Minibinder mutations against TsaE

The target is tRNA threonylcarbamoyladenosine biosynthesis protein TsaE from Candidatus Liptonbacteria.

Target sequence: MIFGKKIIIKNEEEMMMVAEEAAKILVKKEEKRKGALMITLEGELGAGKTTFARGFLKALGVKRKITSPTFVLIKKYSLLKKTGFLKAYHADAYRLKDGDLEILGWREILENPENVVLVEWPERVREARTTGAVKIKFKHLKEGREVEIKNS

Starting binder: NKLEEEEKKLSKSEKRVLKEFKKELKEQGDEYTEERRKLFLILITSIRDNPINYGNPKTLMKTVKLLYRLVKEEVEEQRRRQ

Predicted structure:
């Protein structure tokens, strides 16, 4: 029941727990997919996007270090077979402009239904504004963070 | 040094990107310093397994120009923090 409502997050541990729950729900097979499971993470600096991505990827079985994408364009991770996906891509578009993701092979990544794609700063590039993406918005509050997950 | 050893381990395709990256630096009046080597290696490694066809000259040059812009911006940002 985490979809379609605003969730108040008090600390990093709660963000990781929400990310884990989202990952378990979203990777369950429901329908034949045309392309990758795409998730966009929109919010201001420090609003919890990278923490969410870390929790999400850890829940999918990623064991190696998941680092901040400060200068990282796209990081790729192998996933556990039981998830029904083969790879996860974590992109940070903060330093990118329209067209940059296409240069980096974005179309092929998105066309593969065995991929899960997490994009931070999706508003920076036209390529990240795909219909059908799960959209997650992060906001600072006076105390804590607010997360809203919309399954479109 | 460690960065030079890491650079020698680049794939054939990645070395082609590096060759063109060095040409772009020279055309822009920039030197291939240890700082730029480090940033290039971080970037090329981060996209290593992306489905990028470096055999296509247009794709190769677009990639090189993107990498040059990102390295340039990071160097300028680091200098601004001082």

All structures here are predicted, and each binding outcome is computed from the modelled interface rather than measured.

L43G, S46N and R69S are predicted to impair binding severely relative to the starting design, which remains the incumbent. Gly43 gives up leucine's packing against target Phe71 and Leu73, and Ser69 loses the salt bridge to target Asp100. These losses probably outweigh Asn46's new hydrogen bond to the target's Phe71 backbone.

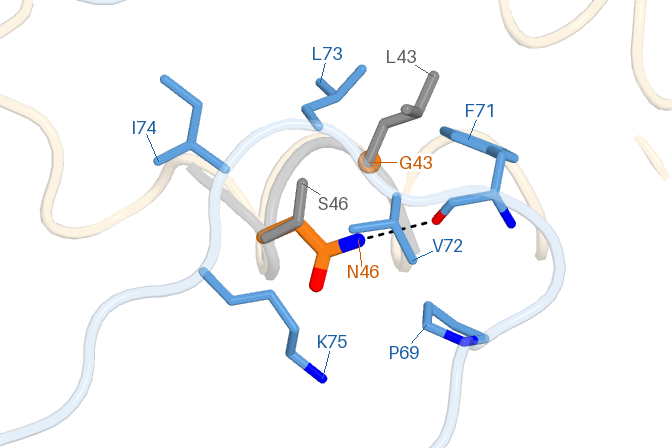
S46N and L43G near target Phe71, Val72 and Leu73, with old side chains gray, new ones orange and target residues blue. Here and below, any dashes link polar atoms that lie close in one sampled model; the text counts only contacts that most of the models share.

S46N, K62R, V71I and R81K leave predicted binding about the same and are not kept. Asn46 adds hydrogen bonds to the target backbone at Val72 and Ile74, without evident benefit. Arg62 rests on target Ile103 as lysine did, while Ile71 and Lys81 make little or no contact.

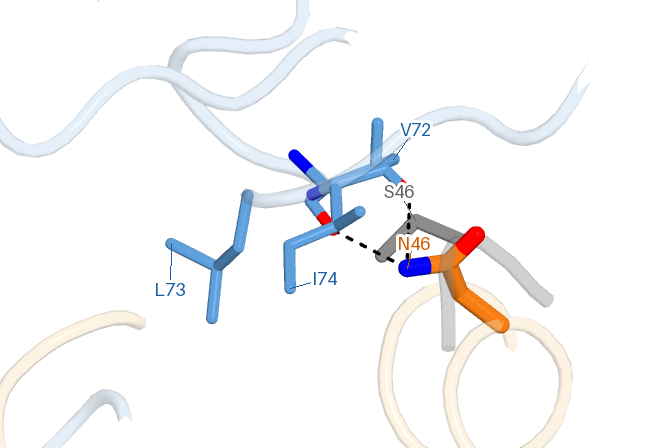
S46N beside target Val72, Leu73 and Ile74.

The mutant with I47M, P51N, R69E and R81W is predicted to impair binding greatly. It cannot be placed reliably, so its contacts are unknown. In the incumbent, Ile47 meets target Leu104 and Pro51 meets target Gly105, Glu108 and Ile109. Glu69 might repel target Asp100, which arginine paired with.

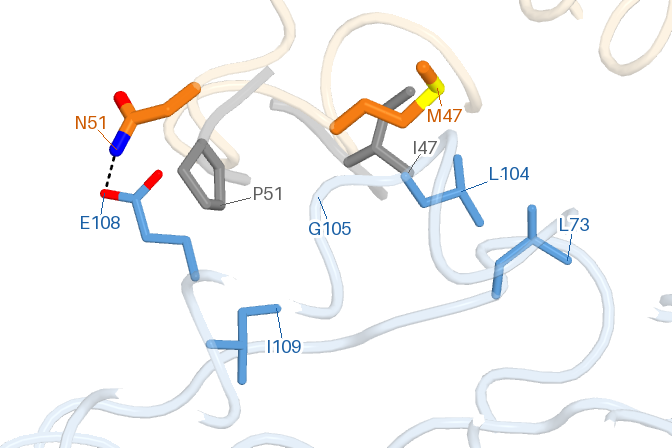
P51N and I47M near target Leu104, Gly105, Glu108 and Ile109.

Together, L43Y, L70M and R81D are expected to impair binding. Tyr43 keeps leucine's partners, Met70 additionally reaches target Leu96, and Asp81 is off the interface. Binder Glu77 gains a salt bridge while binder Asp49 loses one, so the contacts offer no clear explanation.

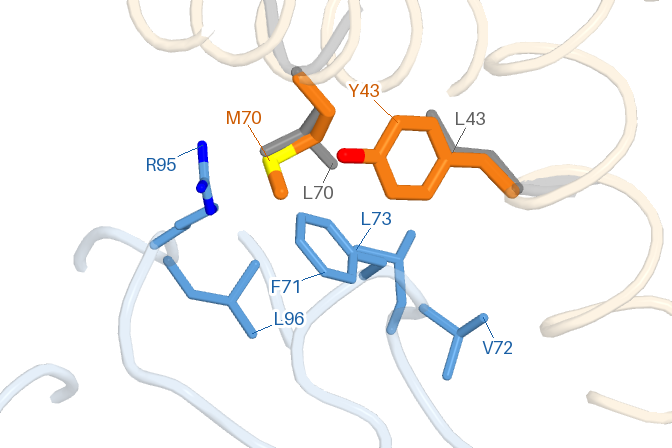
L70M and L43Y with target Phe71, Leu73, Arg95 and Leu96.

I47H, D49E, L66A and R69V sharply impair predicted binding, leaving no trustworthy pose. Alanine is probably too small to replace binder Leu66 against target Ile103 and Leu104, and valine cannot reproduce binder Arg69's salt bridge.

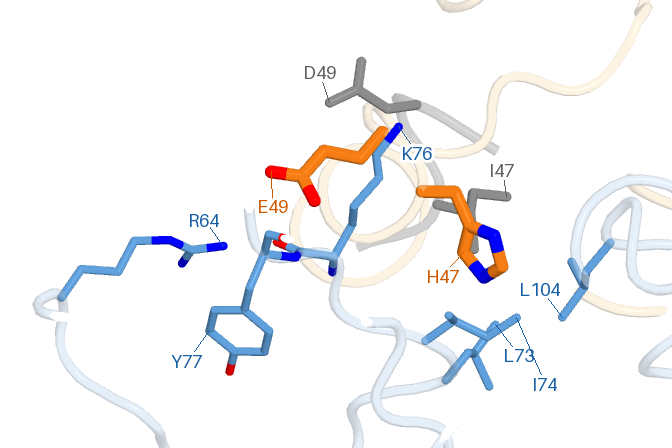
I47H and D49E laid onto the incumbent's pose, near target Lys76 and Leu104.

I42E and E73N are predicted to improve binding, and this mutant becomes the incumbent. Glu42 lies against target Phe71 as isoleucine did, and Asn73 drops a faint contact with target Arg95. A salt bridge to target Lys76 and a hydrogen bond to the target's Arg95 backbone also disappear, leaving the gain unexplained.

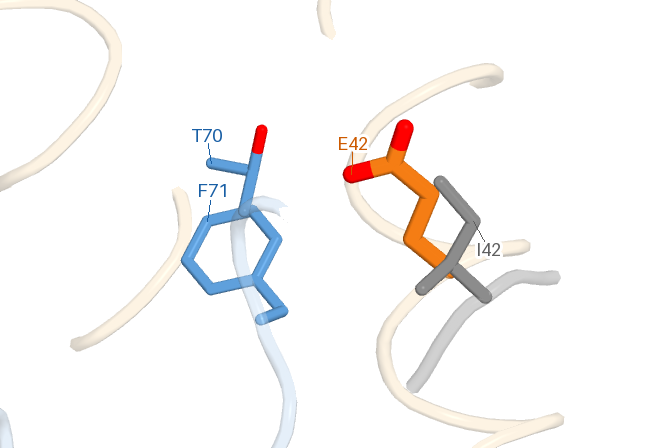
I42E beside target Thr70 and Phe71.

With E42D, L43F, L70V and E74L, modelled binding is impaired. Asp42 only grazes target Phe71, and Phe43 packs against target Leu73 alone. Val70 withdraws from target Leu73, Arg95 and Leu96, and Leu74 cannot keep the salt bridge to Arg95. Shorter reach and lost charge may both matter.

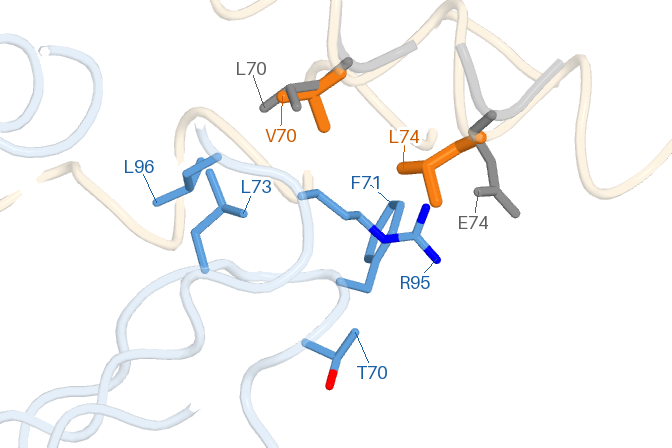
E74L and L70V near target Phe71, Leu73 and Arg95.

S46N, N50L and N73E improve predicted binding and are carried forward, restoring the original Glu73. Where serine hardly reached, Asn46 hydrogen-bonds to the target backbone at Leu73 and Ile74. Leu50 trades a hydrogen bond to the target's Leu104 backbone for packing on target Tyr89 and Leu104, while still touching target Ile74. Binder Arg69 regains its backbone bond to target Arg95. Since S46N brought no evident gain earlier, the added nonpolar packing or the combination may be responsible.

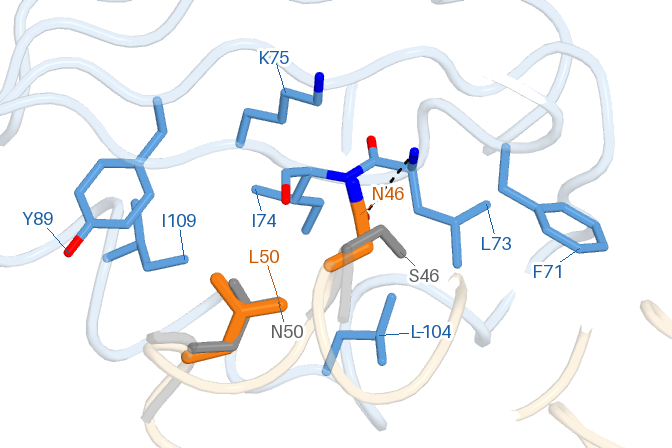
S46N and N50L with target Leu73, Ile74, Tyr89 and Leu104.

L43Y, K62V and T63I are computed to impair binding. Tyr43 and Val62 retain their predecessors' partners, and Ile63 packs more fully against target Ile103. Binder Glu74 leaves target Thr70, but the contacts reveal no obvious cause.

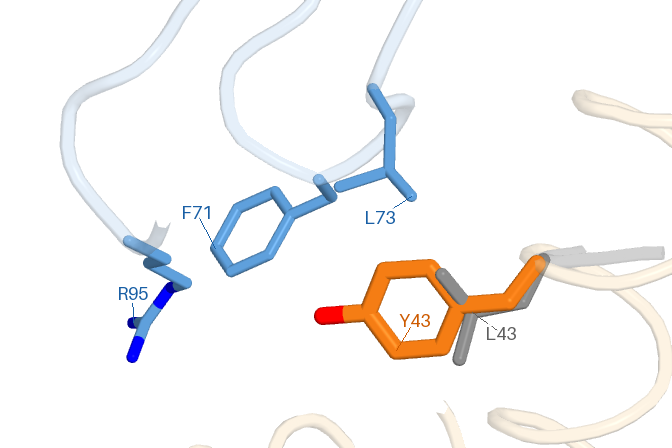
L43Y near target Phe71, Leu73 and Arg95.

T63I with V71I makes no appreciable difference to predicted binding, so the incumbent stays. Ile63 again firms up a marginal contact with target Ile103, and Ile71 skims target Phe71 as valine did. This suggests that the previous loss came from L43Y or K62V.

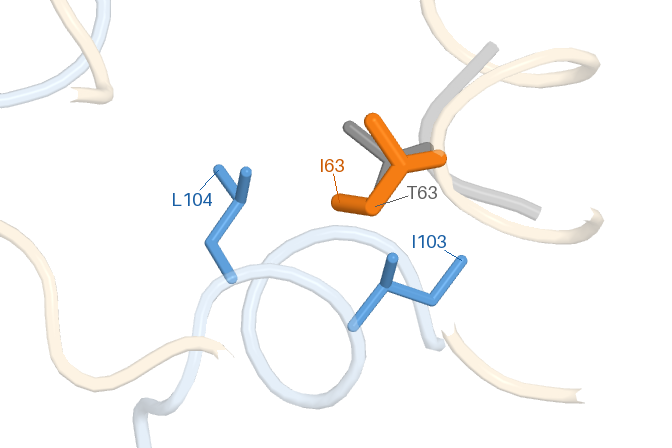
T63I beside target Ile103 and Leu104.

Combining E42T, N46V, P51S and R69E is predicted to impair binding heavily, and the binder's placement becomes uncertain. In the incumbent, Glu42 now hydrogen-bonds to target Thr70, which threonine may not reach. Val46 lacks the amide that bonded to the target backbone, and Glu69 reverses the charge that faced target Asp100.

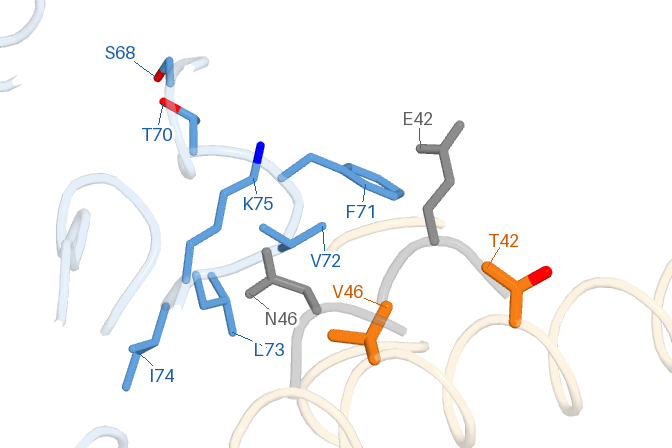
N46V and E42T near target Thr70, Leu73 and Ile74.

N46L, P51T, E73W and Q78S strongly impair modelled binding. Leu46 loses asparagine's backbone bonds, Thr51 retains little of proline's packing, and binder Leu50 leaves target Tyr89, suggesting a loosened binder loop. Trp73 gains packing against target Arg95 without making up the difference, and Ser78 has no lasting contact.

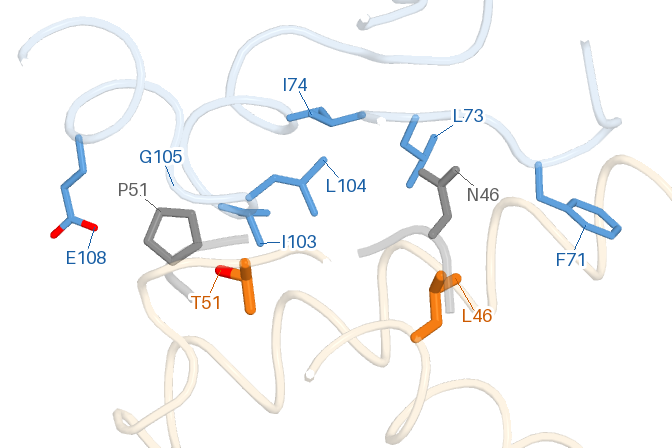
P51T and N46L with target Leu73, Ile74, Gly105 and Glu108.

For E42D, L43Y, N46S and R69M, the prediction is greatly impaired binding. The shorter Asp42 and Ser46 lose their hydrogen bonds, and Tyr43 no longer covers target Phe71. Met69 makes none of arginine's contacts, which suggests that a long side chain alone is insufficient there.

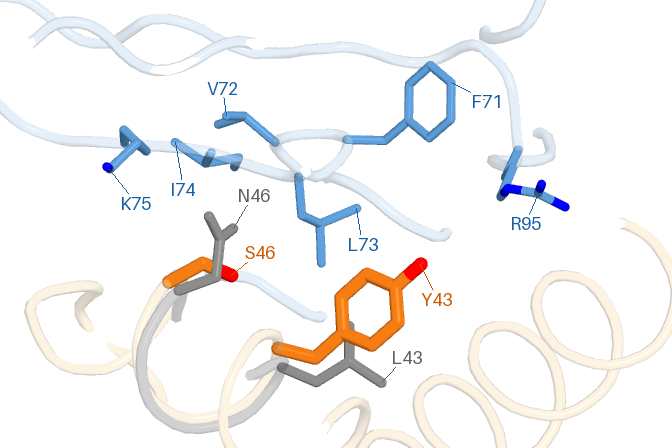
N46S and L43Y near target Phe71, Leu73 and Ile74.

L39F, N46G, L50N and E77A are expected to impair binding substantially. Gly46 has no side chain to bond with the target backbone, and Asn50 recovers its bond to target Leu104 at the cost of leucine's packing. Those changes plausibly dominate, although Phe39 also loses target Thr70. Binder position 77 has no steady contact either way.

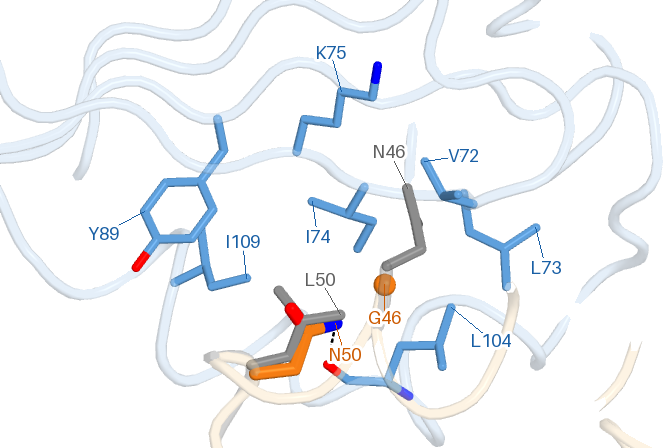
L50N and N46G with target Ile74, Tyr89 and Leu104.

Pairing L39I with R69V impairs predicted binding. Ile39 keeps target Phe71 but loses Thr70. Val69 gives up the salt bridge to target Asp100, the backbone bond to target Arg95 and packing on target Lys97. Arginine thus seems worthwhile despite that lysine's nearby positive charge.

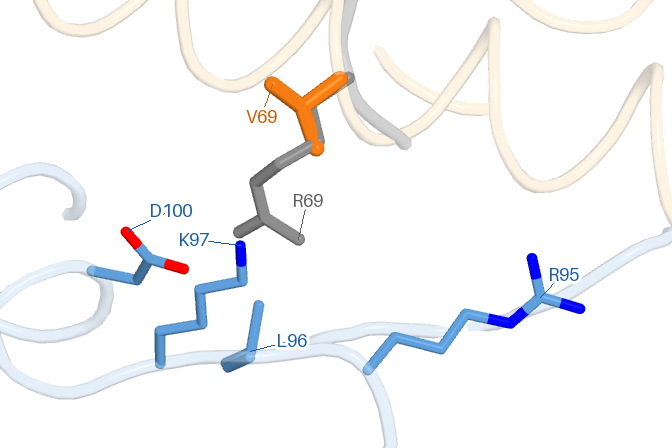
R69V near target Arg95, Lys97 and Asp100.

Y54F, T59S, V71I and E77A are predicted to improve binding, and all enter the incumbent. Binder position 71 still only brushes target Phe71, and the others make no stable contact before or after. Binder Leu66 regains packing on target Ile103, so the effect may be indirect, perhaps through the seating of its helix.

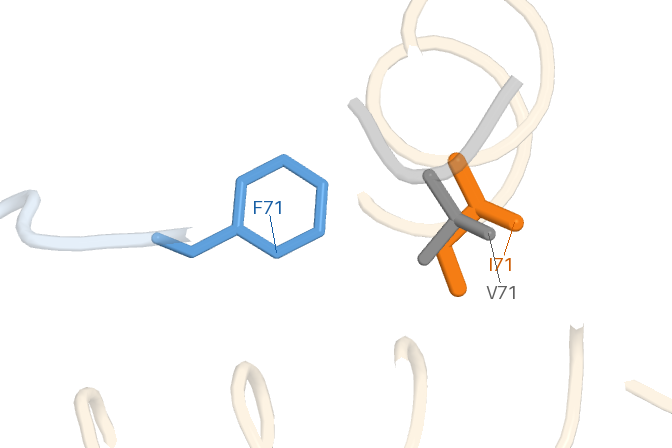
V71I beside target Phe71.

L66F and E74K impair computed binding. Phe66 adds target Leu73 and Leu96 to leucine's partners, but Lys74 forfeits the salt bridge to target Arg95, which also loses its contacts with binder Arg69 and Leu70. Either the charge reversal or crowding by the ring could be responsible.

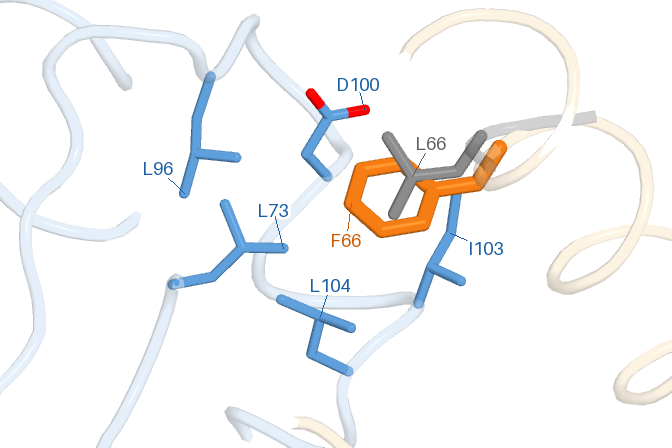
L66F among target Leu73, Leu96, Asp100, Ile103 and Leu104.

L43Y with L50W is predicted to impair binding by a wide margin. Tyr43 adds hydrogen bonds to target Phe71 and Arg95, but Trp50 misses target Tyr89, and binder Asn46 loses its bond to target Leu73. The larger rings may push neighbouring contacts out of place.

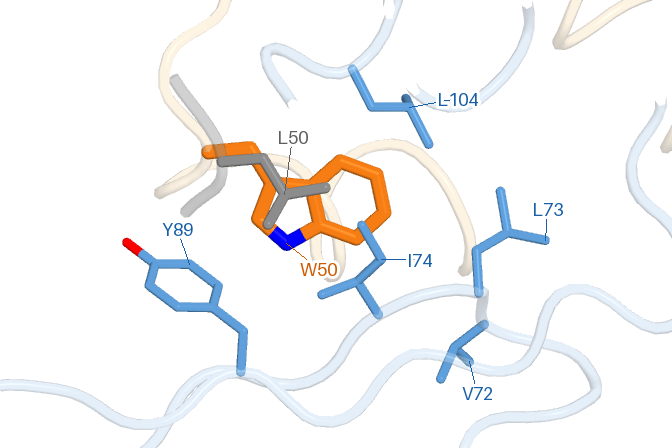
L50W near target Ile74, Tyr89 and Leu104.

E42Y and I52W are modelled to impair binding. Tyr42 lies against target Phe71 and Val72, abandoning glutamate's hydrogen bonds to target Thr70, while Trp52 meets target Leu104 as isoleucine did. Binder Asn46 again loses its bond to target Leu73, so missing hydrogen bonds are a plausible cause.

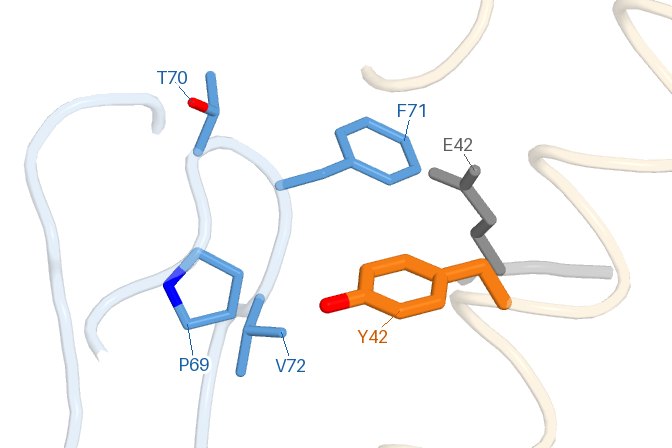
E42Y with target Pro69, Thr70, Phe71 and Val72.

The best design overall carries I42E, S46N, N50L, Y54F, T59S, V71I and E77A, which together are predicted to improve binding greatly over the start, with a confidently modelled interface.

Final binder: NKLEEEEKKLSKSEKRVLKEFKKELKEQGDEYTEERRKLFLELITNIRDLPINFGNPKSLMKTVKLLYRLIKEEVEAQRRRQ

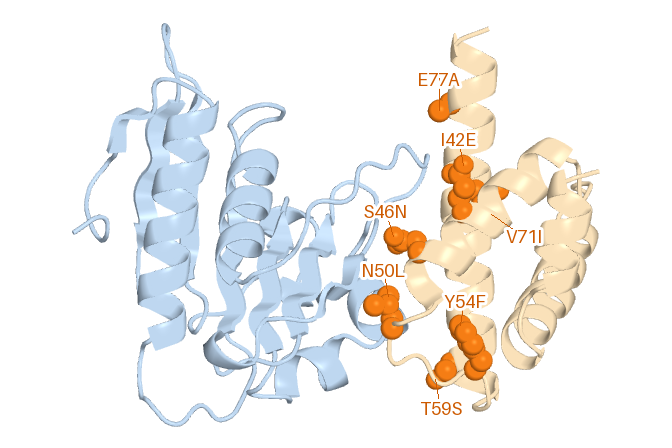
The final complex, with the target pale blue, the binder pale orange and side chains that differ from the start as orange spheres.

The predictions favor medium-sized nonpolar side chains over two target patches. Binder Leu39, Leu43 and Leu70 cover the region around target Phe71 and Leu73. Binder Ile47, Leu50, Ile52 and Leu66 surround target Leu104, with Leu50 extending to target Tyr89 and binder Pro51 seated against target Gly105, Glu108 and Ile109.

The favored polar residues have both the reach and the chemistry for their partners: binder Glu42 for target Thr70, the amide of binder Asn46 for the target backbone at Leu73 and Ile74, binder Arg69 for target Asp100, and binder Glu74 for target Arg95.

The predictions argue against shortening these polar side chains, removing or reversing the charges at binder positions 69 and 74, replacing Pro51, or putting aromatic rings at binder positions 42, 43, 50 and 66, even where a ring adds contacts. Because every mutant combines mutations, these preferences for individual positions remain inferences.